Shaping a nanobody against UPF0235 protein A2511_10715

The target is the bacterial UPF0235 protein A2511_10715. Its site combines helical residues near the middle and end of the chain with neighboring loops. All structures and binding effects here are predicted by computer, and none is measured.

Target sequence: MDCLHLEKDGSITILIYVQPRSSKTAIQGFHAGALKLCTTAPPVDGKANTAITQFIAKFFGIPKSGVTLKKGDQSRHKSFSLKGLTLDQAQAALAEI

Starting nanobody: QVQLQESGGGLVQAGGSLRLSCAASGSISDFSQVGWYRQAPGKQREFVAISIAFGTSYAGSVKGRFTISRDNAKNTVYLQMNSLEPEDTAVYYCNVLNSGGNYWGQGTQVTVSA

Backbone model:
Amino acid sequence: MDCLHLEKDGSITILIYVQPRSSKTAIQGFHAGALKLCTTAPPVDGKANTAITQFIAKFFGIPKSGVTLKKGDQSRHKSFSLKGLTLDQAQAALAEI
Amino acid sequence: QVQLQESGGGLVQAGGSLRLSCAASGSISDFSQVGWYRQAPGKQREFVAISIAFGTSYAGSVKGRFTISRDNAKNTVYLQMNSLEPEDTAVYYCNVLNSGGNYWGQGTQVTVSA
Repeated sequence: MDCLHLEKDGSITILIYVQPRSSKTAIQGFHAGALKLCTTAPPVDGKANTAITQFIAKFFGIPKSGVTLKKGDQSRHKSFSLKGLTLDQAQAALAEI
Repeated sequence: QVQLQESGGGLVQAGGSLRLSCAASGSISDFSQVGWYRQAPGKQREFVAISIAFGTSYAGSVKGRFTISRDNAKNTVYLQMNSLEPEDTAVYYCNVLNSGGNYWGQGTQVTVSA
């Protein structure tokens, strides 16, 4: 299931499903077309959004300023905007998940 | 600011091997995404191989035949290409993606004859 969507402005939206109360932040595959991330913080906490932003930036190799929460501030179902990479680069990073 | 220069392309018969190198002018960190992409005439650019902090990935068409590696101390990315097929004919581009930007080389031509 495709968790990546190219937007008209050239940015990429990534769909994230958050599984809280894990020992570390890590990718655990896919959930209903979203990238499944385990986190240590509850998904309703702003600290979880910050940790996910940092993880996504590190995972894709882009600056943190290129990763912006779009939707799901207090939800397990979040979306983020990615800037500074192309769709084919984002897809390549996820190819073996 | 990173500048990339590919080398090692050329003409090779099917079944042969080539090793591509990509020299970077700036440092490549462990957290940089480094990779190889290719573009055949009249086709869209496609991913070939990438190395990220979390592992490596390959396009299905090259898996088992191509190996990406990197030497961060030498600021160099490699692509070992074995068992080459005519369908591998393309311009191969090196890419580095990091917090400073998204950097591409000029490309090196690989031509595989039947």

Numbering runs sequentially along each chain, not by an antibody scheme. Every change is in the binder and is made to the running best, initially the starting nanobody.

In CDR3, Leu97 rests against the target's Ile62 and Leu85, and Ser99 against its Pro63. Would p.Leu97Phe with p.Ser99Lys strengthen the grip? No, the predicted grip is far weaker, with no reliable bound arrangement. The larger side chains may crowd these target loops, though either could be responsible.

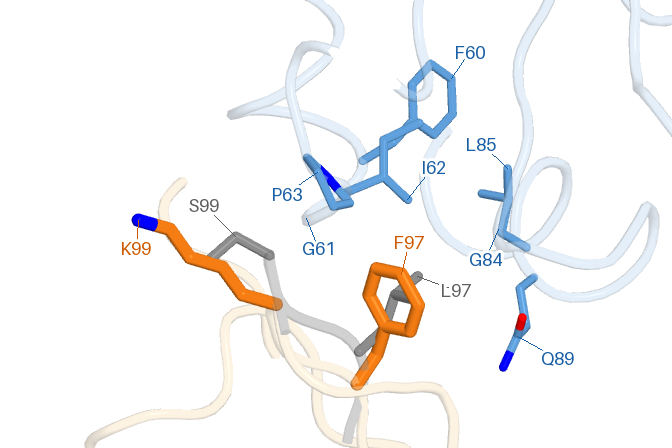
Changes p.Leu97Phe and p.Ser99Lys near target Ile62, Pro63 and Leu85, with old side chains gray, new ones orange and target residues blue. The close-ups each come from a single predicted structure, whose polar contacts are dashed; only those that persist from model to model count as bonds in the text.

CDR2's Ser57 touches the target's Glu96, Tyr58 grazes it, and CDR3's Asn102 hydrogen-bonds to target Gln89. Is binding preserved with p.Ser57Lys, p.Tyr58Arg and p.Asn102Phe? No, predicted binding is greatly reduced, and the binder's placement becomes uncertain. Phenylalanine cannot replace asparagine's hydrogen bond, which is one possible cause.

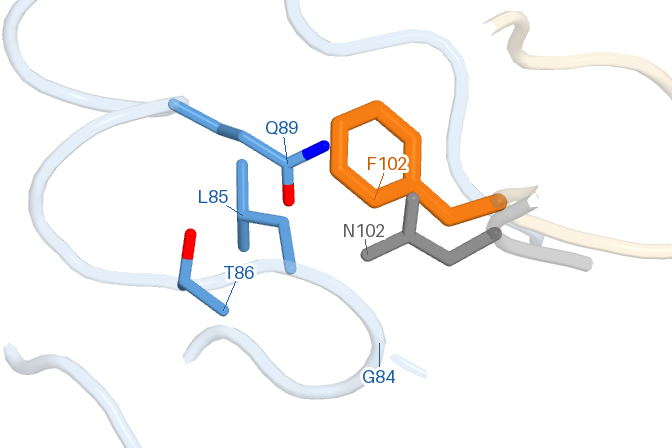
Change p.Asn102Phe, overlaid on the earlier pose near target Thr86 and Gln89.

Gly55 in CDR2 has no lasting contact with the target. Does p.Gly55Arg hurt or help? It helps predicted binding and joins the running best. Arginine lies against target Phe59 and hydrogen-bonds to the backbone of Phe59 and Ala93, so its reach probably pays. Meanwhile, binder Ile52 shifts from target Phe59 to Phe60, and binder Phe54 loses touch with target Phe55 and Phe59.

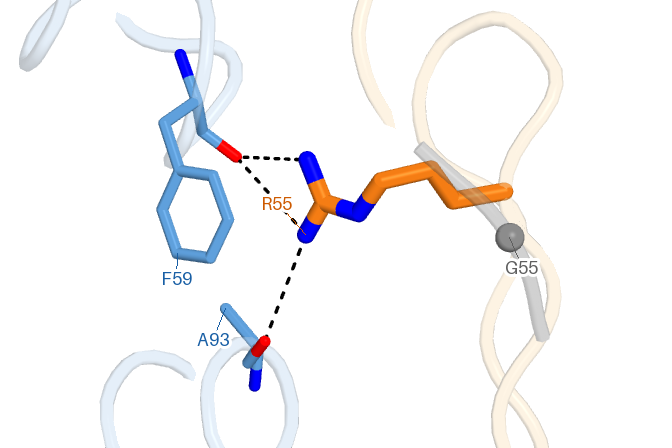
Change p.Gly55Arg beside target Phe59 and Ala93.

Ser57 sits against the target's Glu96, while CDR3's Asn95 hydrogen-bonds to its Gln89. Does binding survive p.Ser57Asp with p.Asn95Asp intact? No, it weakens sharply in the prediction, and no dependable pose emerges. Aspartate may repel Glu96 from position 57, or make a poorer partner for Gln89 from position 95.

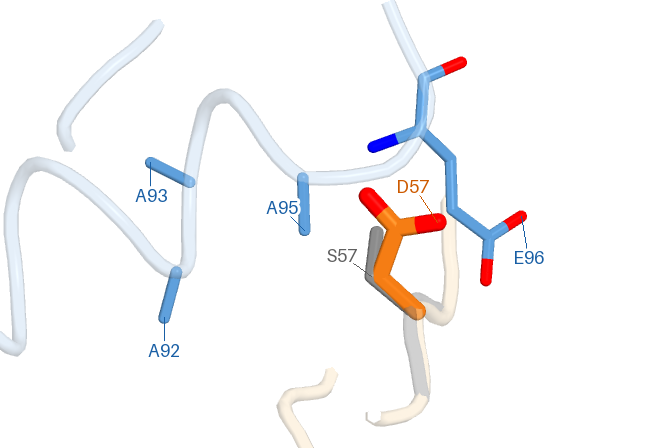
Change p.Ser57Asp, overlaid on the earlier pose near target Ala95 and Glu96.

CDR2's Ile50 covers the target's Ala92 and Ala93, and Tyr58 now makes a backbone hydrogen bond to its Glu96. Should we expect p.Ile50Gln with p.Tyr58Asn to boost binding? No, expect a decline. Gln50 touches Ala92 and hydrogen-bonds to Ala93's backbone, but Asn58 only brushes Glu96. Binder Phe47 loses target Ala95, Arg55 loses its bond to Ala93, and Lys63 loses its salt bridge to Glu96. The new bond apparently cannot repay these losses.

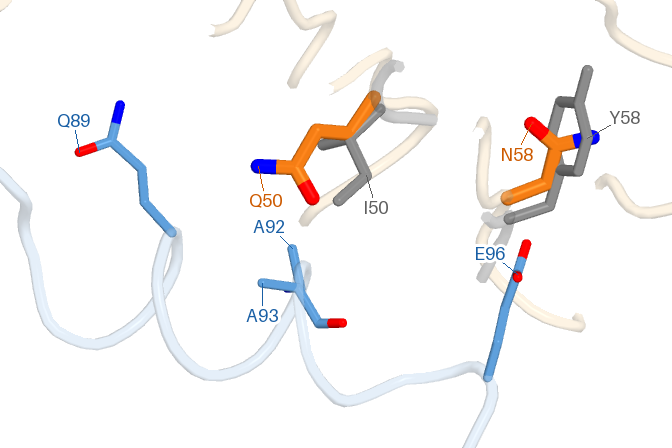
Changes p.Ile50Gln and p.Tyr58Asn near target Ala92, Ala93 and Glu96.

Asp30 in CDR1 has no persistent contact, Ile52 meets the target's Phe60 and Ala93, and Ser57 meets its Glu96. Would switching to p.Asp30Ser, p.Ile52Ser and p.Ser57Ala improve our hit? Yes, it is a predicted improvement, and all three are kept. Neither serine holds a contact, while Ala57 touches target Ala95 and Glu96. Binder Phe54 settles against target Phe55, Lys58 and Phe59, although Arg55 loses its bond to Phe59's backbone. Smaller side chains may let CDR2 seat better, but no single change can take the credit.

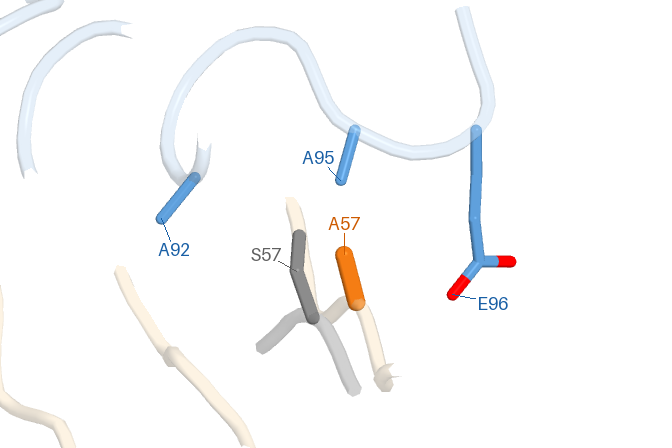
Change p.Ser57Ala near target Ala92, Ala95 and Glu96.

Phe54 occupies that patch, and Leu97 touches the target's Gly61. Arg55 lies against target Phe59 and Ile97, hydrogen-bonding to the backbone of Ala93 and Ala95. Would p.Phe54Tyr, p.Arg55Gly and p.Leu97Thr tighten the grip? No, the modelled grip is much weaker, with no trustworthy pose. Removing arginine's side chain while making two nonpolar contacts more polar may disturb too much at once.

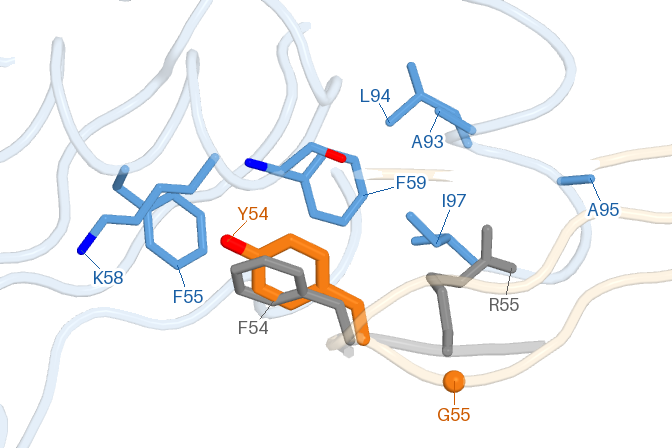
Changes p.Phe54Tyr and p.Arg55Gly, overlaid on the earlier pose near target Phe55, Lys58, Phe59 and Ala93.

Arg55 and Leu97 still hold those contacts. Is binding preserved with p.Arg55Leu and p.Leu97Ala? No, predicted binding falls steeply, and the complex cannot be placed with confidence. Leucine's side chain cannot hydrogen-bond, and alanine offers little packing surface. Either loss could matter.

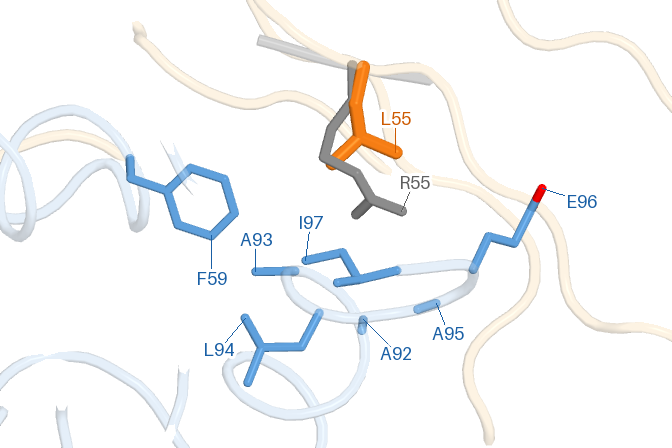
Change p.Arg55Leu, overlaid on the earlier pose near target Phe59, Ala93, Ala95 and Ile97.

The ring of Phe54 leans on the target's Phe55, Lys58 and Phe59. Does p.Phe54Gly hurt or help? It hurts predicted binding. Glycine keeps no regular contact. Binder Ser32 gains a hydrogen bond to target Gly61's backbone, while Asn102 loses one to Gly84's. The missing aromatic packing is the likely cost.

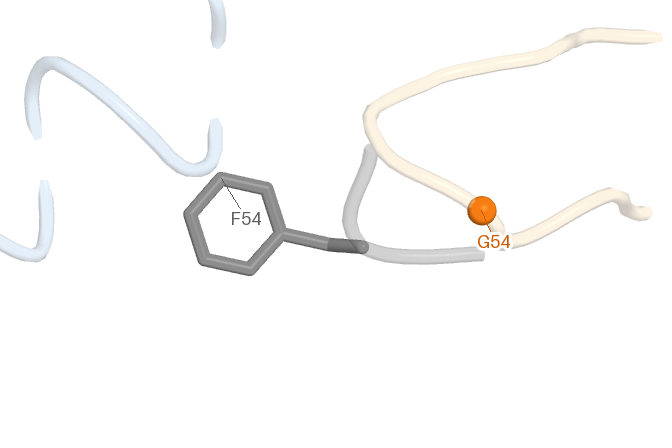
Change p.Phe54Gly, with the old binder overlaid on the new pose and no target residue close enough to draw.

With Phe54 still on that patch, does binding survive p.Phe54Ser intact? No, it is predicted to weaken. Serine also fails to engage the target, and the bond from Ser32 to Gly61 appears again. That two small residues both fall short suggests the ring itself matters, beyond any flexibility glycine adds.

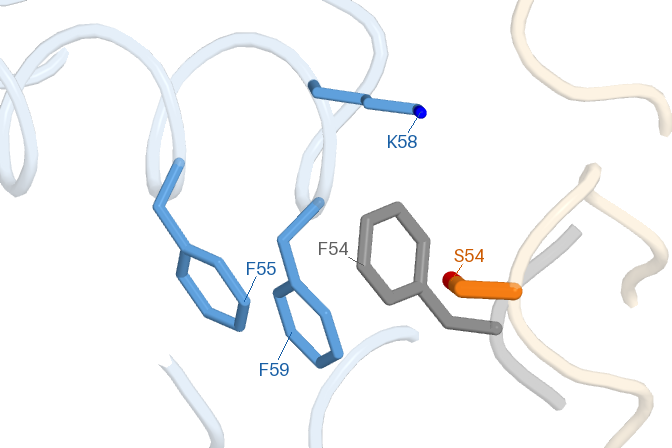
Change p.Phe54Ser near target Phe55, Lys58 and Phe59.

Ser99 now only skims the target's Pro63. Should we expect a boost from p.Ser99Asp? No, expect about the same binding, so serine stays. Aspartate also just skims Pro63, and binder Ile50 loses contact with target Ala93. This peripheral position seems to tolerate a negative charge without using it.

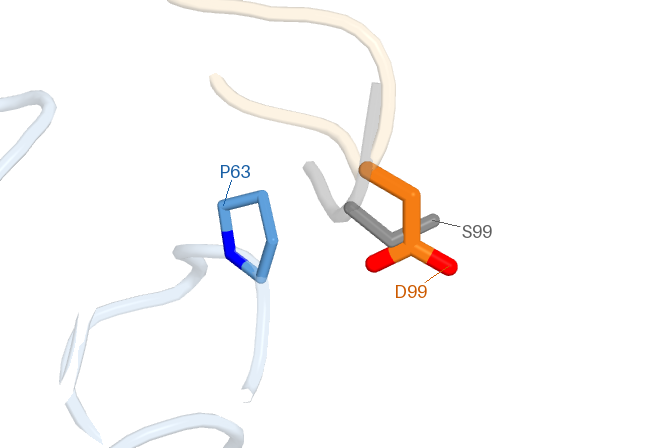
Change p.Ser99Asp beside target Pro63.

CDR1's Phe31, initially against the target's Lys58, now has no stable contact, and Ser99 remains at the edge of Pro63. Would adopting p.Phe31Asp with p.Ser99Pro improve our hit? Yes, predicted binding improves, and both enter the running best. Asp31 makes no lasting contact, while Pro99 nestles against target Ile62 and Pro63. Asn102 loses its bond to target Gly84's backbone. Proline may add nonpolar contact and stiffen CDR3, but its share is not isolated.

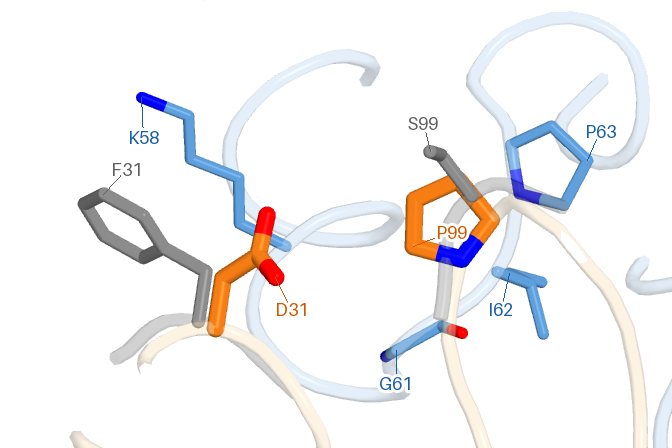
Changes p.Ser99Pro and p.Phe31Asp near target Lys58, Ile62 and Pro63.

Arg55 still spans the target's Phe59 and Ile97 and bonds to the backbone of Ala93 and Ala95. Would p.Arg55Thr strengthen the grip? No, predicted binding stays roughly where it is, and arginine is retained. Threonine only grazes target Ala93 and Glu96. Binder Ala57 loses target Ala95, while Tyr58 loses its backbone bond and Lys63 its packing with Glu96. The contacts do not explain the even result, but arginine appears replaceable here.

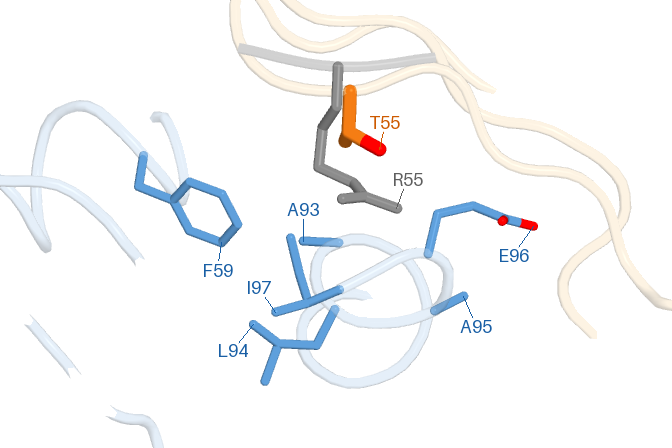
Change p.Arg55Thr near target Phe59, Ala93 and Glu96.

Leu97 sits against the target's Gly61, Ile62 and Leu85, and Asn102 hydrogen-bonds to its Gln89. Is binding preserved with p.Leu97Asp and p.Asn102Thr? No, computed binding is far lower, without a convincing pose. Burying a charge among nonpolar residues is probably costly, and threonine may not reach Gln89.

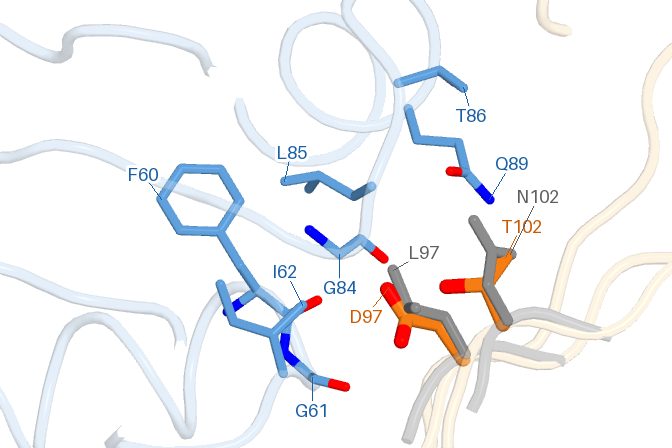
Changes p.Leu97Asp and p.Asn102Thr, overlaid on the earlier pose near target Ile62, Leu85 and Gln89.

Asn102 keeps its bond to the target's Gln89. Does p.Asn102Glu alone hurt or help? It hurts predicted binding greatly, leaving the pose unresolved. Glutamate is longer, charged and unable to donate a side-chain hydrogen bond. Together with the phenylalanine and threonine candidates, this suggests a close fit for asparagine.

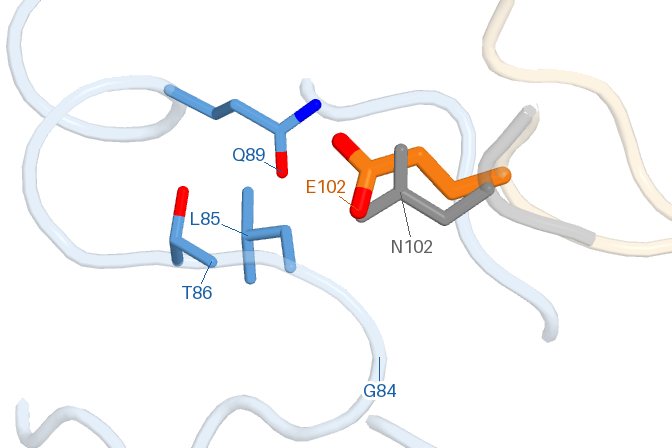
Change p.Asn102Glu, overlaid on the earlier pose near target Gly84, Thr86 and Gln89.

Ala57 touches the target's Ala95 and Glu96, and Asn95 hydrogen-bonds to its Gln89. Does binding survive p.Ala57Ser with p.Asn95Ile intact? No, it weakens greatly in the prediction, and no credible pose remains. Earlier designs accommodate Ser57, so suspicion falls on isoleucine, whose side chain cannot bond to Gln89.

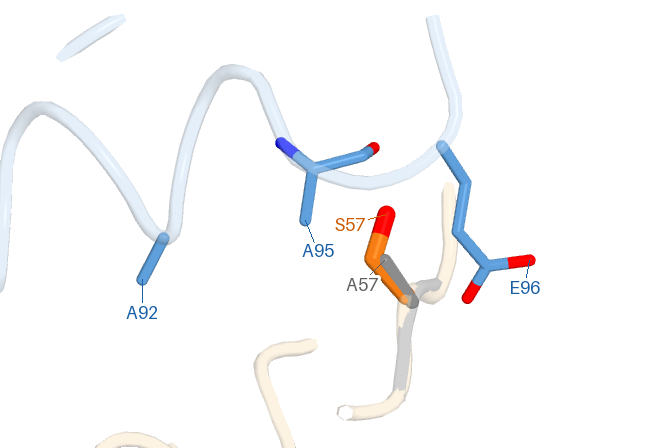
Change p.Ala57Ser, overlaid on the earlier pose near target Ala92, Ala95 and Glu96.

The best design overall carries p.Asp30Ser, p.Phe31Asp, p.Ile52Ser, p.Gly55Arg, p.Ser57Ala and p.Ser99Pro. Its predicted binding is far better than the start's, and its interface is modelled with confidence.

Final nanobody: QVQLQESGGGLVQAGGSLRLSCAASGSISSDSQVGWYRQAPGKQREFVAISSAFRTAYAGSVKGRFTISRDNAKNTVYLQMNSLEPEDTAVYYCNVLNPGGNYWGQGTQVTVSA

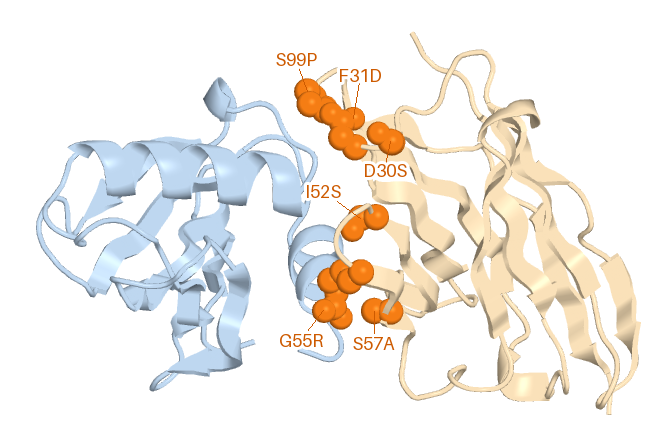
The whole final complex, with the target pale blue, the binder pale orange and side chains differing from the start as orange spheres.

The predictions favor an aromatic ring at binder position 54, against the target's Phe55, Lys58 and Phe59, and neutral amides at 95 and 102, facing its Gln89. They also favor leucine at 97, against target Ile62 and Leu85, and isoleucine at 50, over Ala92 and Ala93, although changes at 50, 95 and 97 always come with others. Arginine at 55 beats glycine, and threonine later does about as well as arginine. Small residues at 52 and 57 and proline at 99 belong to favorable combinations.

The modelled interface also uses untested binder residues. Tyr37 and Trp104 meet target Gln89, Phe47 covers Ala92 and Ala95, Arg45 and Lys63 form salt bridges with Asp88 and Glu96 respectively, and Asn98 pairs backbone to backbone with Gly61. The predictions argue against shrinking Phe54 or putting glutamate at 102 and, less directly, against giving up Asn95 or making position 97 bulkier, smaller or charged.